Recognition of a VPA1267 family protein by an antibody Fv

A phenylalanine stood out on the largely helical, heavily charged site studied here, part of a VPA1267 family protein from Pseudomonadota. Every structure and outcome below reflects how a predictive model saw the interface, and none was measured in a laboratory.

Target: MANGRQLSRENFETFLVWMASKSDQDFQSLESRGVLSRTKVSRECGFSKSSLDQNPHIKKALRTLESELRDRGVLPSLVKRS

Starting Fv: VH: EVQLQQSGAELVRPGASVKLSCTASGFDSDDADMHWVKQRPEQGLEWIGRIIPFFGLIRYAPKFQDKATITADTSSNTAYLQLSSLTSEDTAVYYCTRSPLTPNPRFQYWGQGTTLTVSS VL: DIQMTQTTSSLSASLGDRVTISCRASQDVRYYLNWYQQKPDGTVKLLIYYISKLYSGVPSRFSGSGSGTDYSLTISNLEQEDIATYFCQQSRILPATFGGGTKVEIK

Here is the predicted structure of the unmutated complex.
Amino acid sequence: MANGRQLSRENFETFLVWMASKSDQDFQSLESRGVLSRTKVSRECGFSKSSLDQNPHIKKALRTLESELRDRGVLPSLVKRS
Amino acid sequence: EVQLQQSGAELVRPGASVKLSCTASGFDSDDADMHWVKQRPEQGLEWIGRIIPFFGLIRYAPKFQDKATITADTSSNTAYLQLSSLTSEDTAVYYCTRSPLTPNPRFQYWGQGTTLTVSS
Amino acid sequence: DIQMTQTTSSLSASLGDRVTISCRASQDVRYYLNWYQQKPDGTVKLLIYYISKLYSGVPSRFSGSGSGTDYSLTISNLEQEDIATYFCQQSRILPATFGGGTKVEIK
């Protein structure tokens, strides 16, 4: 049984490979309500949604990815007027 | 302010090993990769490899797999490049550089470079 | 590996000229094409990423364009401080690879 740090490292490495495999069209197909669907992302990466949601490094990398996708128009803006 | 400070110039003999260092300031260590790039006048820029310091995840260019060893010390925000079995082909300027954590790096910050001279 | 080729190793231009530097990839790099400036003192800075996005603090006289395998960097109004060597770099597939560089000099 892998320890939590080893599993976290393996999931993060899987997530990096997953990101590299995707085109902008692929990311658009994963869009839901202005973000990438965490359910679809975790399913495609082959680990639980809980593992994705509890991994602070994956969460940060995913937010960075979403920001970059918004900057080039792949995801819609989330900015609202005050 | 983000800065990368590299160790000083090295003059070494063939067959020796050398360890170069790169210390980052103003960085969150979880937010970026550390990369190493070799520059020779006639050969241009060659990517050596990178480390993701928090996980110790390392990737090398195939050309450098048996030449280079990349390590990091997260407590001091320092990455290292060790070069072994030095030859005249290793004479170059070596840069450290950082990219956002992404599979498709863009080198946003560069150190000043370290000159390595391998001479008998 | 993806080979990056800059066939022009050096060029001379006058102040105020429009300068275009070409870069060719051995295969499609999609939008993972970046440009760097290396000053004579060795200082390296990112100019452009994702083909055409200006990095923070880069003057608007710099622009990038291209698609597929053919890319270019344009300096719309050459200034003295633009004397440097310019490198393209792809990051679609590791290892990251660089063009051979194009040195820009004043006539």

Numbering is sequential along each chain. H: and L: mark the antibody's heavy and light chains, and residues without a prefix belong to the target.

In the starting design, the first running best, that phenylalanine, F12, met H:I52 and H:F55 of CDR-H2 and H:L101 of CDR-H3. Salt bridges joined H:D31 to K60 and H:R106 to E68, while the light chain reached D24, E68, D71 and R72.

(1) The first variant was H:L57I/L:R30K/L:S52N. H:L57, in CDR-H2, lay against R9 and E13, L:R30 in CDR-L1 grazed K22 and S23, and L:S52 in CDR-L2 had no lasting partner. Predicted binding was essentially unchanged, and the starting design was kept. The isoleucine retained the leucine's neighbours and also reached F12, while neither new light-chain residue engaged the target. Moving the branch point of this aliphatic side chain seemed to matter little.

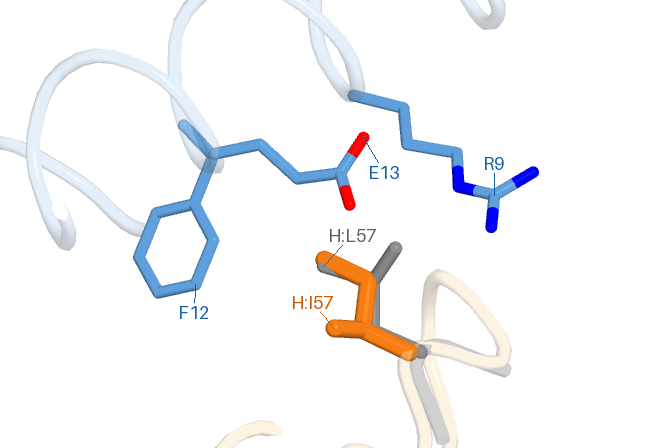
H:L57I beside R9, F12 and E13, with the old side chain in gray, the new one in orange and target residues in blue. Only one of the repeated predictions is pictured each time, with dashes for its possible hydrogen bonds; a bond that most other predictions lack is treated as absent in the text.

(2) H:P103W/L:Y50R replaced a CDR-H3 proline resting on M19 and A20 and a CDR-L2 tyrosine hydrogen-bonded to E68 and R72. The calculation disfavored the pair. It gave no reliable placement from which to read new contacts. Tryptophan may have disturbed the loop, or arginine may have been repelled by R72, but the two effects could not be separated.

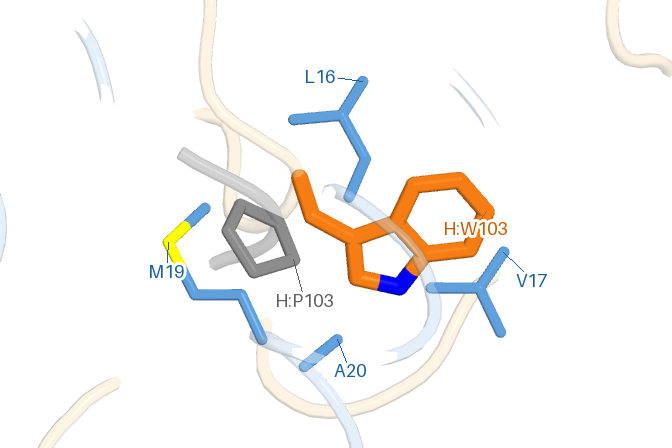
H:P103W with target residues L16, V17, M19 and A20.

(3) H:F55V, made alone, removed an aromatic ring seated among S8, R9, F12 and H57. The variant was predicted to bind worse. Its bound geometry was uncertain, but a short, branched valine probably could not span the space between these residues as the ring had.

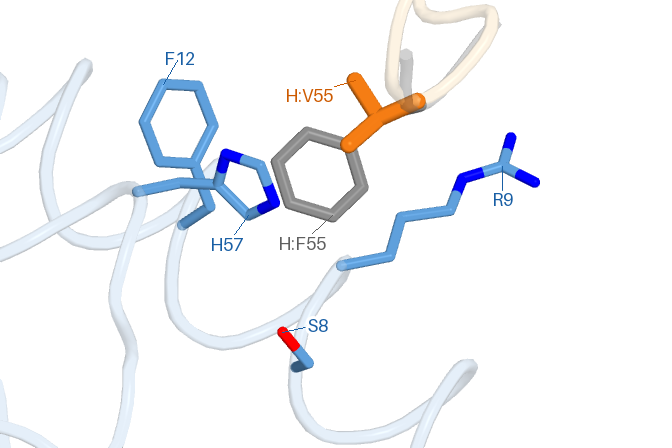
H:F55V laid onto the earlier design's pose, among S8, R9, F12 and H57.

(4) In H:D28E/H:D31Y/H:F54W, the first change fell on a CDR-H1 residue with no regular target contact. H:D31, in the same loop, had paired with K60, and H:F54 of CDR-H2 had leaned on H57. Predicted binding was weaker, and the new side chains could not be located with confidence. Losing the charge pair and crowding the site with larger rings were both plausible causes.

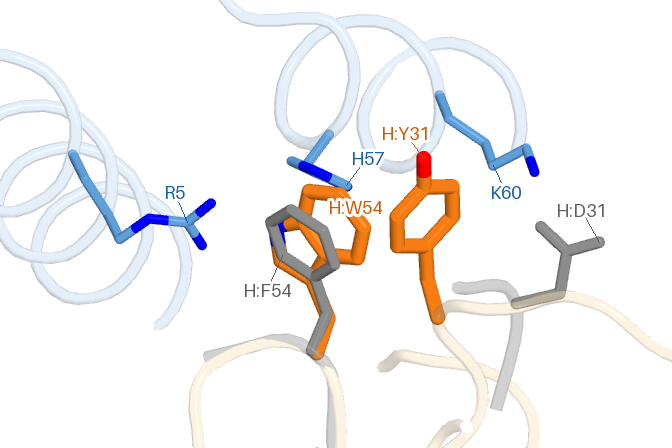
H:F54W and H:D31Y superimposed on the earlier design's pose, near R5, H57 and K60.

(5) H:L57Q put a polar amide in place of the leucine that touched R9 and E13. This single change was predicted to be harmful and left the arrangement of the complex in doubt. Although arginine and glutamate end in charges, their stems are hydrocarbon, and with F12 nearby this patch probably suited a nonpolar partner better.

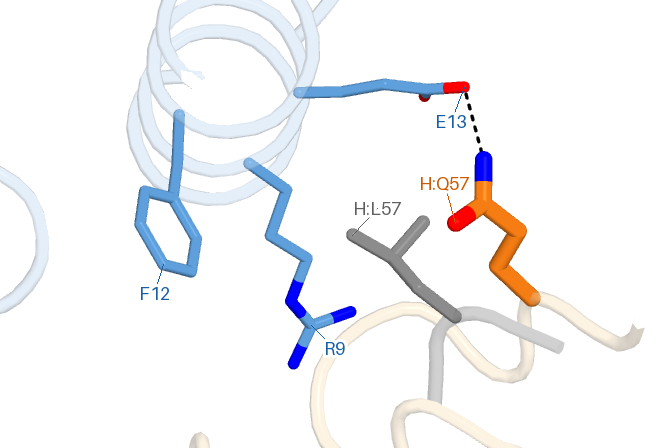
H:L57Q alongside R9, F12 and E13.

(6) H:D28E/H:I52L/H:P103W lengthened the unengaged aspartate, reshaped the isoleucine touching F12, and set tryptophan where proline had met M19 and A20. The combination was disfavored by the calculation, with no dependable contacts to inspect. Suspicion fell on H:P103W, shared with variant 2, although neither variant tested it alone.

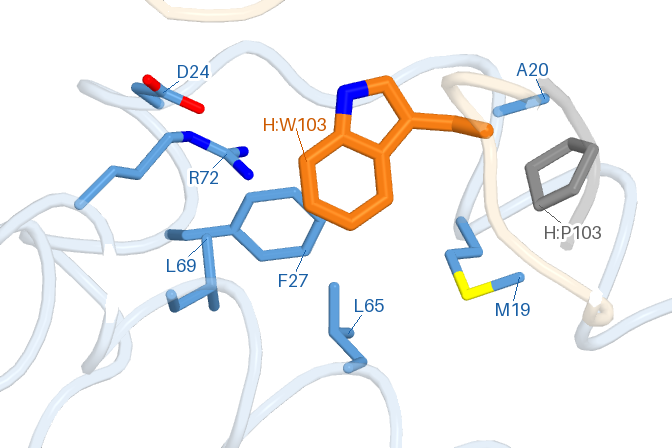
H:P103W with target residues including M19, A20, F27, L65 and R72.

(7) H:F55Y added a hydroxyl to the ring lying among S8, R9, F12 and H57. Predicted binding was stronger, and this variant became the running best. The tyrosine preserved that packing, formed hydrogen bonds with S8, N55 and H57, and made a backbone hydrogen bond with R9. Nearby, H:L101 came into contact with H57. The likely advantage was that one side chain could now serve both the nonpolar surface of F12 and its polar surroundings.

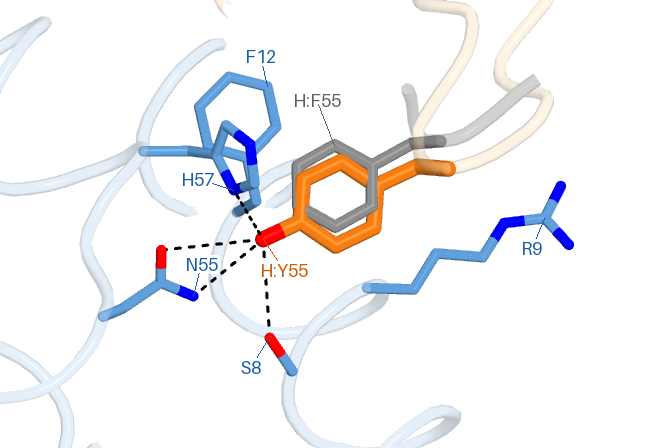
H:F55Y among S8, R9, F12, N55 and H57.

(8) On this new background, H:P103R exchanged the proline beside M19 and A20 for a long, positively charged residue. The variant was predicted to bind far worse, and no trustworthy bound structure emerged. The charge may have suited the nonpolar patch poorly, and the loop may also have needed the backbone restraint of proline.

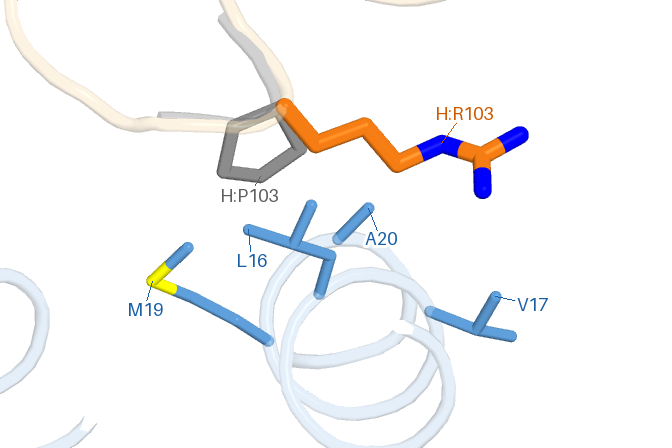
H:P103R with L16, V17, M19 and A20 of the target.

(9) H:F54G/H:L57F removed the ring that rested on H57 and introduced one where leucine met R9 and E13. The calculation strongly disfavored the result and could not settle on how it bound. Glycine could have loosened CDR-H2 and uncovered H57, while phenylalanine could have been too bulky for the leucine's place.

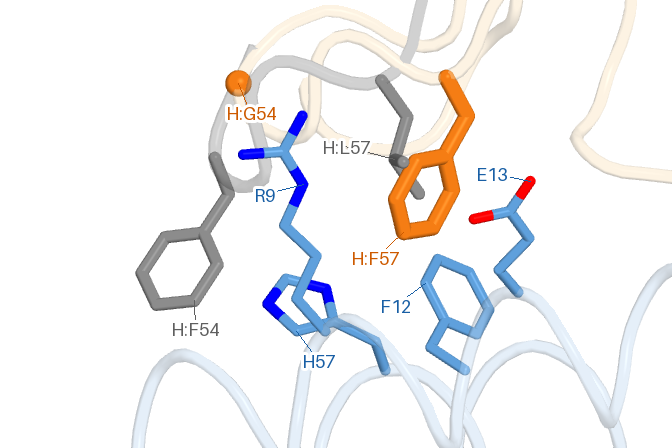
H:L57F and H:F54G near R9, F12, E13 and H57.

(10) H:D31Q/H:L57R neutralized the salt-bridge partner of K60 and put a positive charge at the leucine next to R9 and E13. Predicted binding was much weaker, with the new contacts unresolved. Arginine might in principle have paired with E13, but it also faced the like charge of R9. A penalty there would agree with variant 5, though H:D31Q may have contributed.

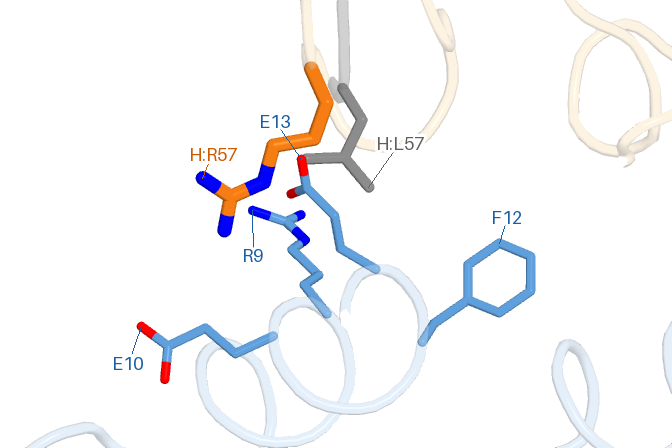
H:L57R with R9, E10, F12 and E13.

(11) H:D33F/H:L101I altered a CDR-H1 aspartate that had no consistent partner and the CDR-H3 leucine touching F12 and H57. The pair was predicted to be helpful and joined H:F55Y in the running best. H:F33 brushed L16, and H:I101 held F12 but not H57. Elsewhere H:T102 met E68, H:P103 traded A20 for L65, and L:Y50 regained its hydrogen bond to R72, while H:Y55 lost the one to H57. Replacing a carboxylate near L16 with a nonpolar ring may have helped, as may the resettling of CDR-H3.

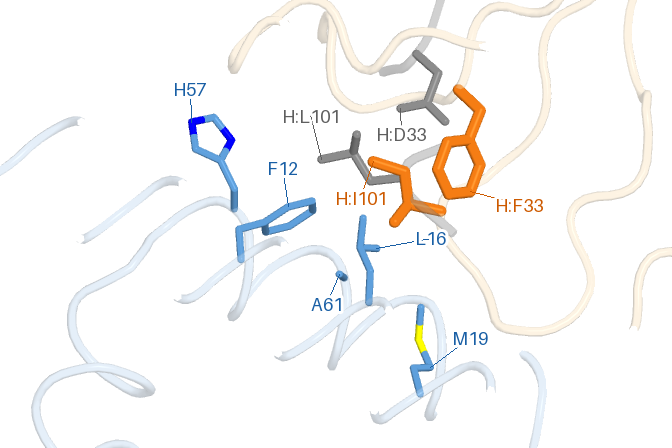
H:L101I and H:D33F with F12, L16, M19, H57 and A61.

(12) Next came H:S29D/H:I52V/H:L57I. The CDR-H1 serine had hydrogen-bonded to K60, H:I52 had touched F12 and L16, and H:L57 still lay along R9 and E13. The calculation favored the variant, and all three changes were carried forward. H:D29 formed a salt bridge with K60, the smaller H:V52 kept only F12, and H:I57 retained both neighbours. The new charge pair was the most evident explanation, although it was not tested separately.

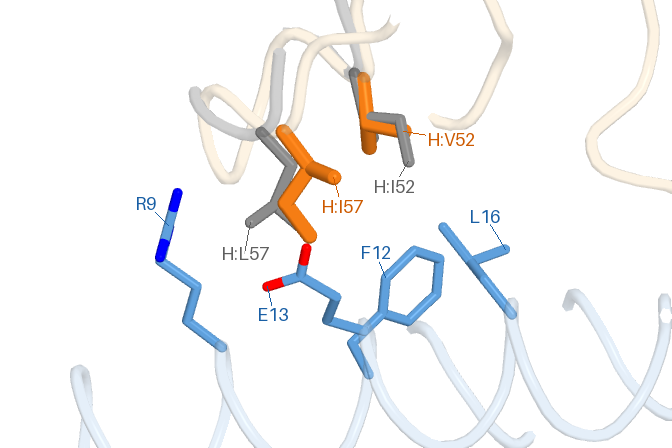
H:L57I and H:I52V beside R9, F12, E13 and L16.

(13) H:Y55N/H:I57R replaced the tyrosine, which was lodged among S8, R9, F12 and H57 and hydrogen-bonded to N55, along with the isoleucine on R9 and E13. Together the changes were predicted to be very harmful. The asparagine touched only R9 and the arginine only E13. H:V52 also lost F12, and H:P103 slipped from L65 back to A20. With polar groups in place of ring and hydrocarbon, CDR-H2 apparently could no longer cover F12.

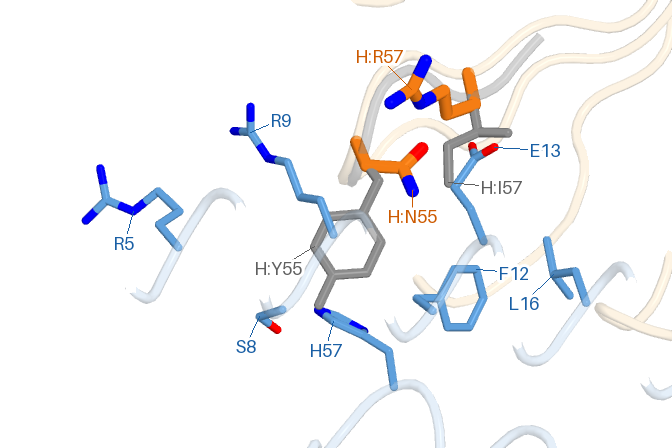
H:Y55N and H:I57R with target residues including S8, R9, F12, E13 and H57.

(14) H:D31N/L:Y32H changed a residue in each chain. By now H:D31 hydrogen-bonded to H57 and lay against H57 and K60, while L:Y32 of CDR-L1 rested on R72 and hydrogen-bonded to it. The pair was predicted to be harmless but offered no clear gain, and was not adopted. The asparagine kept both neighbours and bonded to the backbone of H57, the histidine only skimmed R72, and H:I57 reached F12. The charge of H:D31 may have been dispensable because H:D29 already paired with K60.

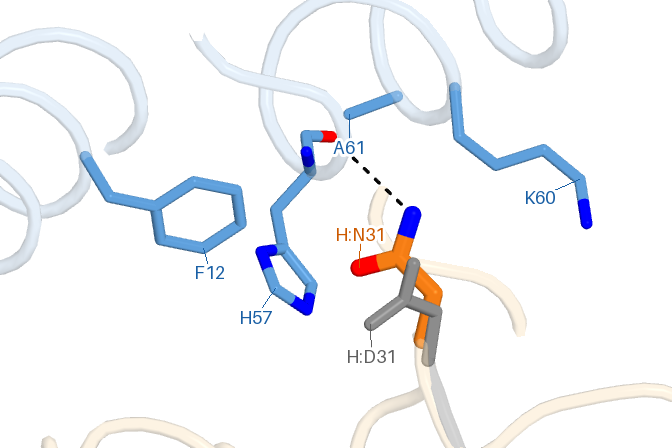
H:D31N near F12, H57, K60 and A61.

(15) H:D29Y/H:D31S/H:V52G replaced the aspartate paired with K60, the aspartate against H57 and K60, and the valine on F12. Predicted binding fell sharply. Neither tyrosine nor glycine held a target contact, and serine kept only K60. H:F33 also left L16, and H:Y55 lost its hydrogen bonds with R9 and N55. Removing the salt bridge and the valine's packing together seemed to unsettle neighbouring contacts as well.

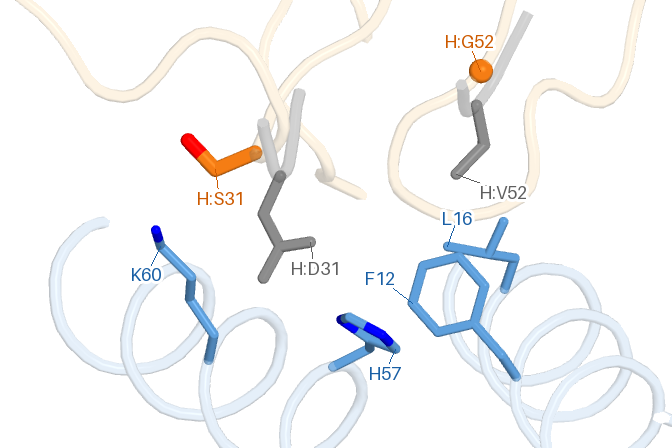
H:D31S and H:V52G with F12, L16, H57 and K60.

(16) L:R30K/L:S52N repeated the light-chain changes of variant 1, at positions that now both lacked a persistent target contact. The calculation was indifferent, and the running best stood. The new residues were equally unengaged, as might be expected of conservative changes outside the contact surface.

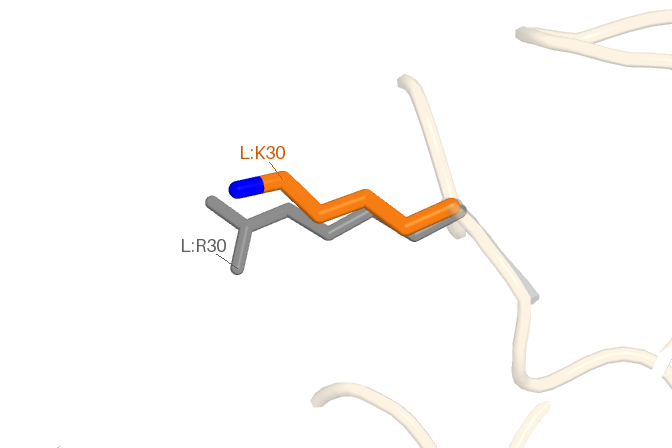
L:R30K, with no target residue near enough to be drawn.

(17) H:P100E/L:R30K/L:Y31N combined the same lysine change with replacement of a CDR-H3 proline that grazed T64 and E68 and a CDR-L1 tyrosine in light contact with D24 and R72. The variant was predicted to bind better and became the running best. H:E100 settled against T64, neither new light-chain residue engaged the target, and L:Y50 lost its hydrogen bonds to E68 and R72. These contacts did not readily explain the gain, although variants 1 and 16 made L:R30K an unlikely source.

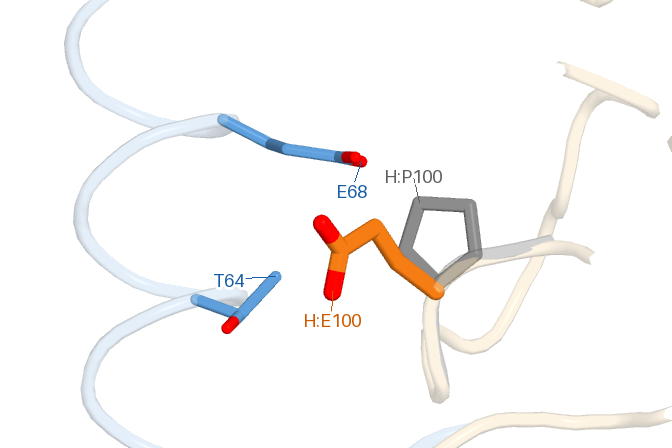
H:P100E beside T64 and E68.

(18) H:T102P/H:P103A moved a proline one place earlier in CDR-H3, where threonine had touched E68 and proline had covered M19 and L65. The calculation heavily disfavored the shift, and it was not retained. H:P102 met M19, A61 and T64, H:A103 kept only M19, and L:Y50 found a hydrogen bond to D24. Meanwhile H:E100 lost T64, H:I101 lost F12, and H:Y55 lost a hydrogen bond to S8. Relocating the rigid residue probably reshaped the loop at the expense of its neighbours.

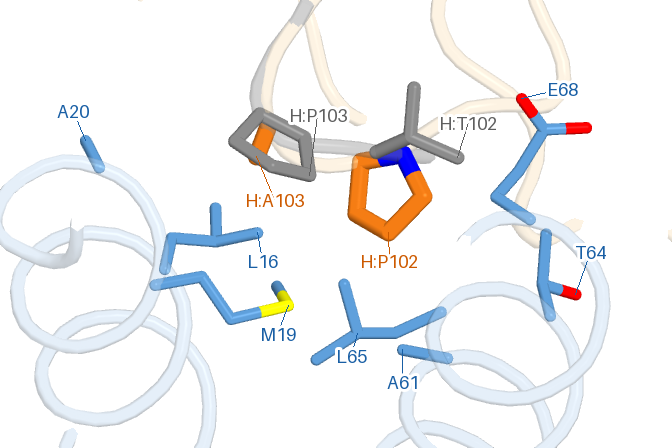
H:T102P and H:P103A with target residues including M19, A61, T64, L65 and E68.

The best design overall was variant 17, predicted to bind far better than the start through a confidently modelled interface. It carried H:S29D/H:D33F/H:I52V/H:F55Y/H:L57I/H:P100E/H:L101I and L:R30K/L:Y31N.

Final Fv: VH: EVQLQQSGAELVRPGASVKLSCTASGFDDDDAFMHWVKQRPEQGLEWIGRIVPFYGIIRYAPKFQDKATITADTSSNTAYLQLSSLTSEDTAVYYCTRSEITPNPRFQYWGQGTTLTVSS VL: DIQMTQTTSSLSASLGDRVTISCRASQDVKNYLNWYQQKPDGTVKLLIYYISKLYSGVPSRFSGSGSGTDYSLTISNLEQEDIATYFCQQSRILPATFGGGTKVEIK

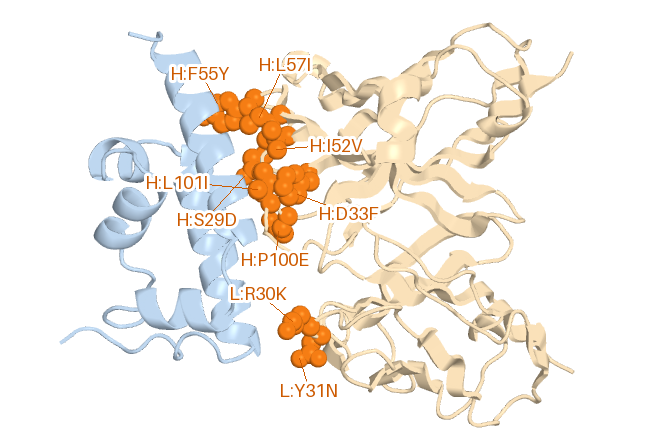
The whole final complex, with the target in pale blue, the binder in pale orange and side chains that differ from the start as orange spheres.

Against this target, the predictions favored a nonpolar enclosure for F12, built from H:V52, H:I101 and the ring of H:Y55. Tyrosine was the best residue tried at H:55, where it could also hydrogen-bond to S8 and N55. Leucine or isoleucine suited H:57, against R9 and E13, and proline suited H:103, against M19 and L65. Phenylalanine at H:33 beside L16, aspartate at H:29 opposite K60 and glutamate at H:100 beside T64 were favored as parts of combinations. H:F54 on R5 and H57, aspartate or asparagine at H:31, and the salt bridge from H:R106 to E68 rounded out the heavy-chain surface, while the edge of the light chain tolerated conservative changes.

The calculation disfavored valine at H:55, glutamine at H:57 and arginine at H:103, each tested alone. It also disfavored every combination that removed the ring at H:55, put arginine or phenylalanine at H:57, introduced glycine into CDR-H2, or replaced H:F54 or H:P103.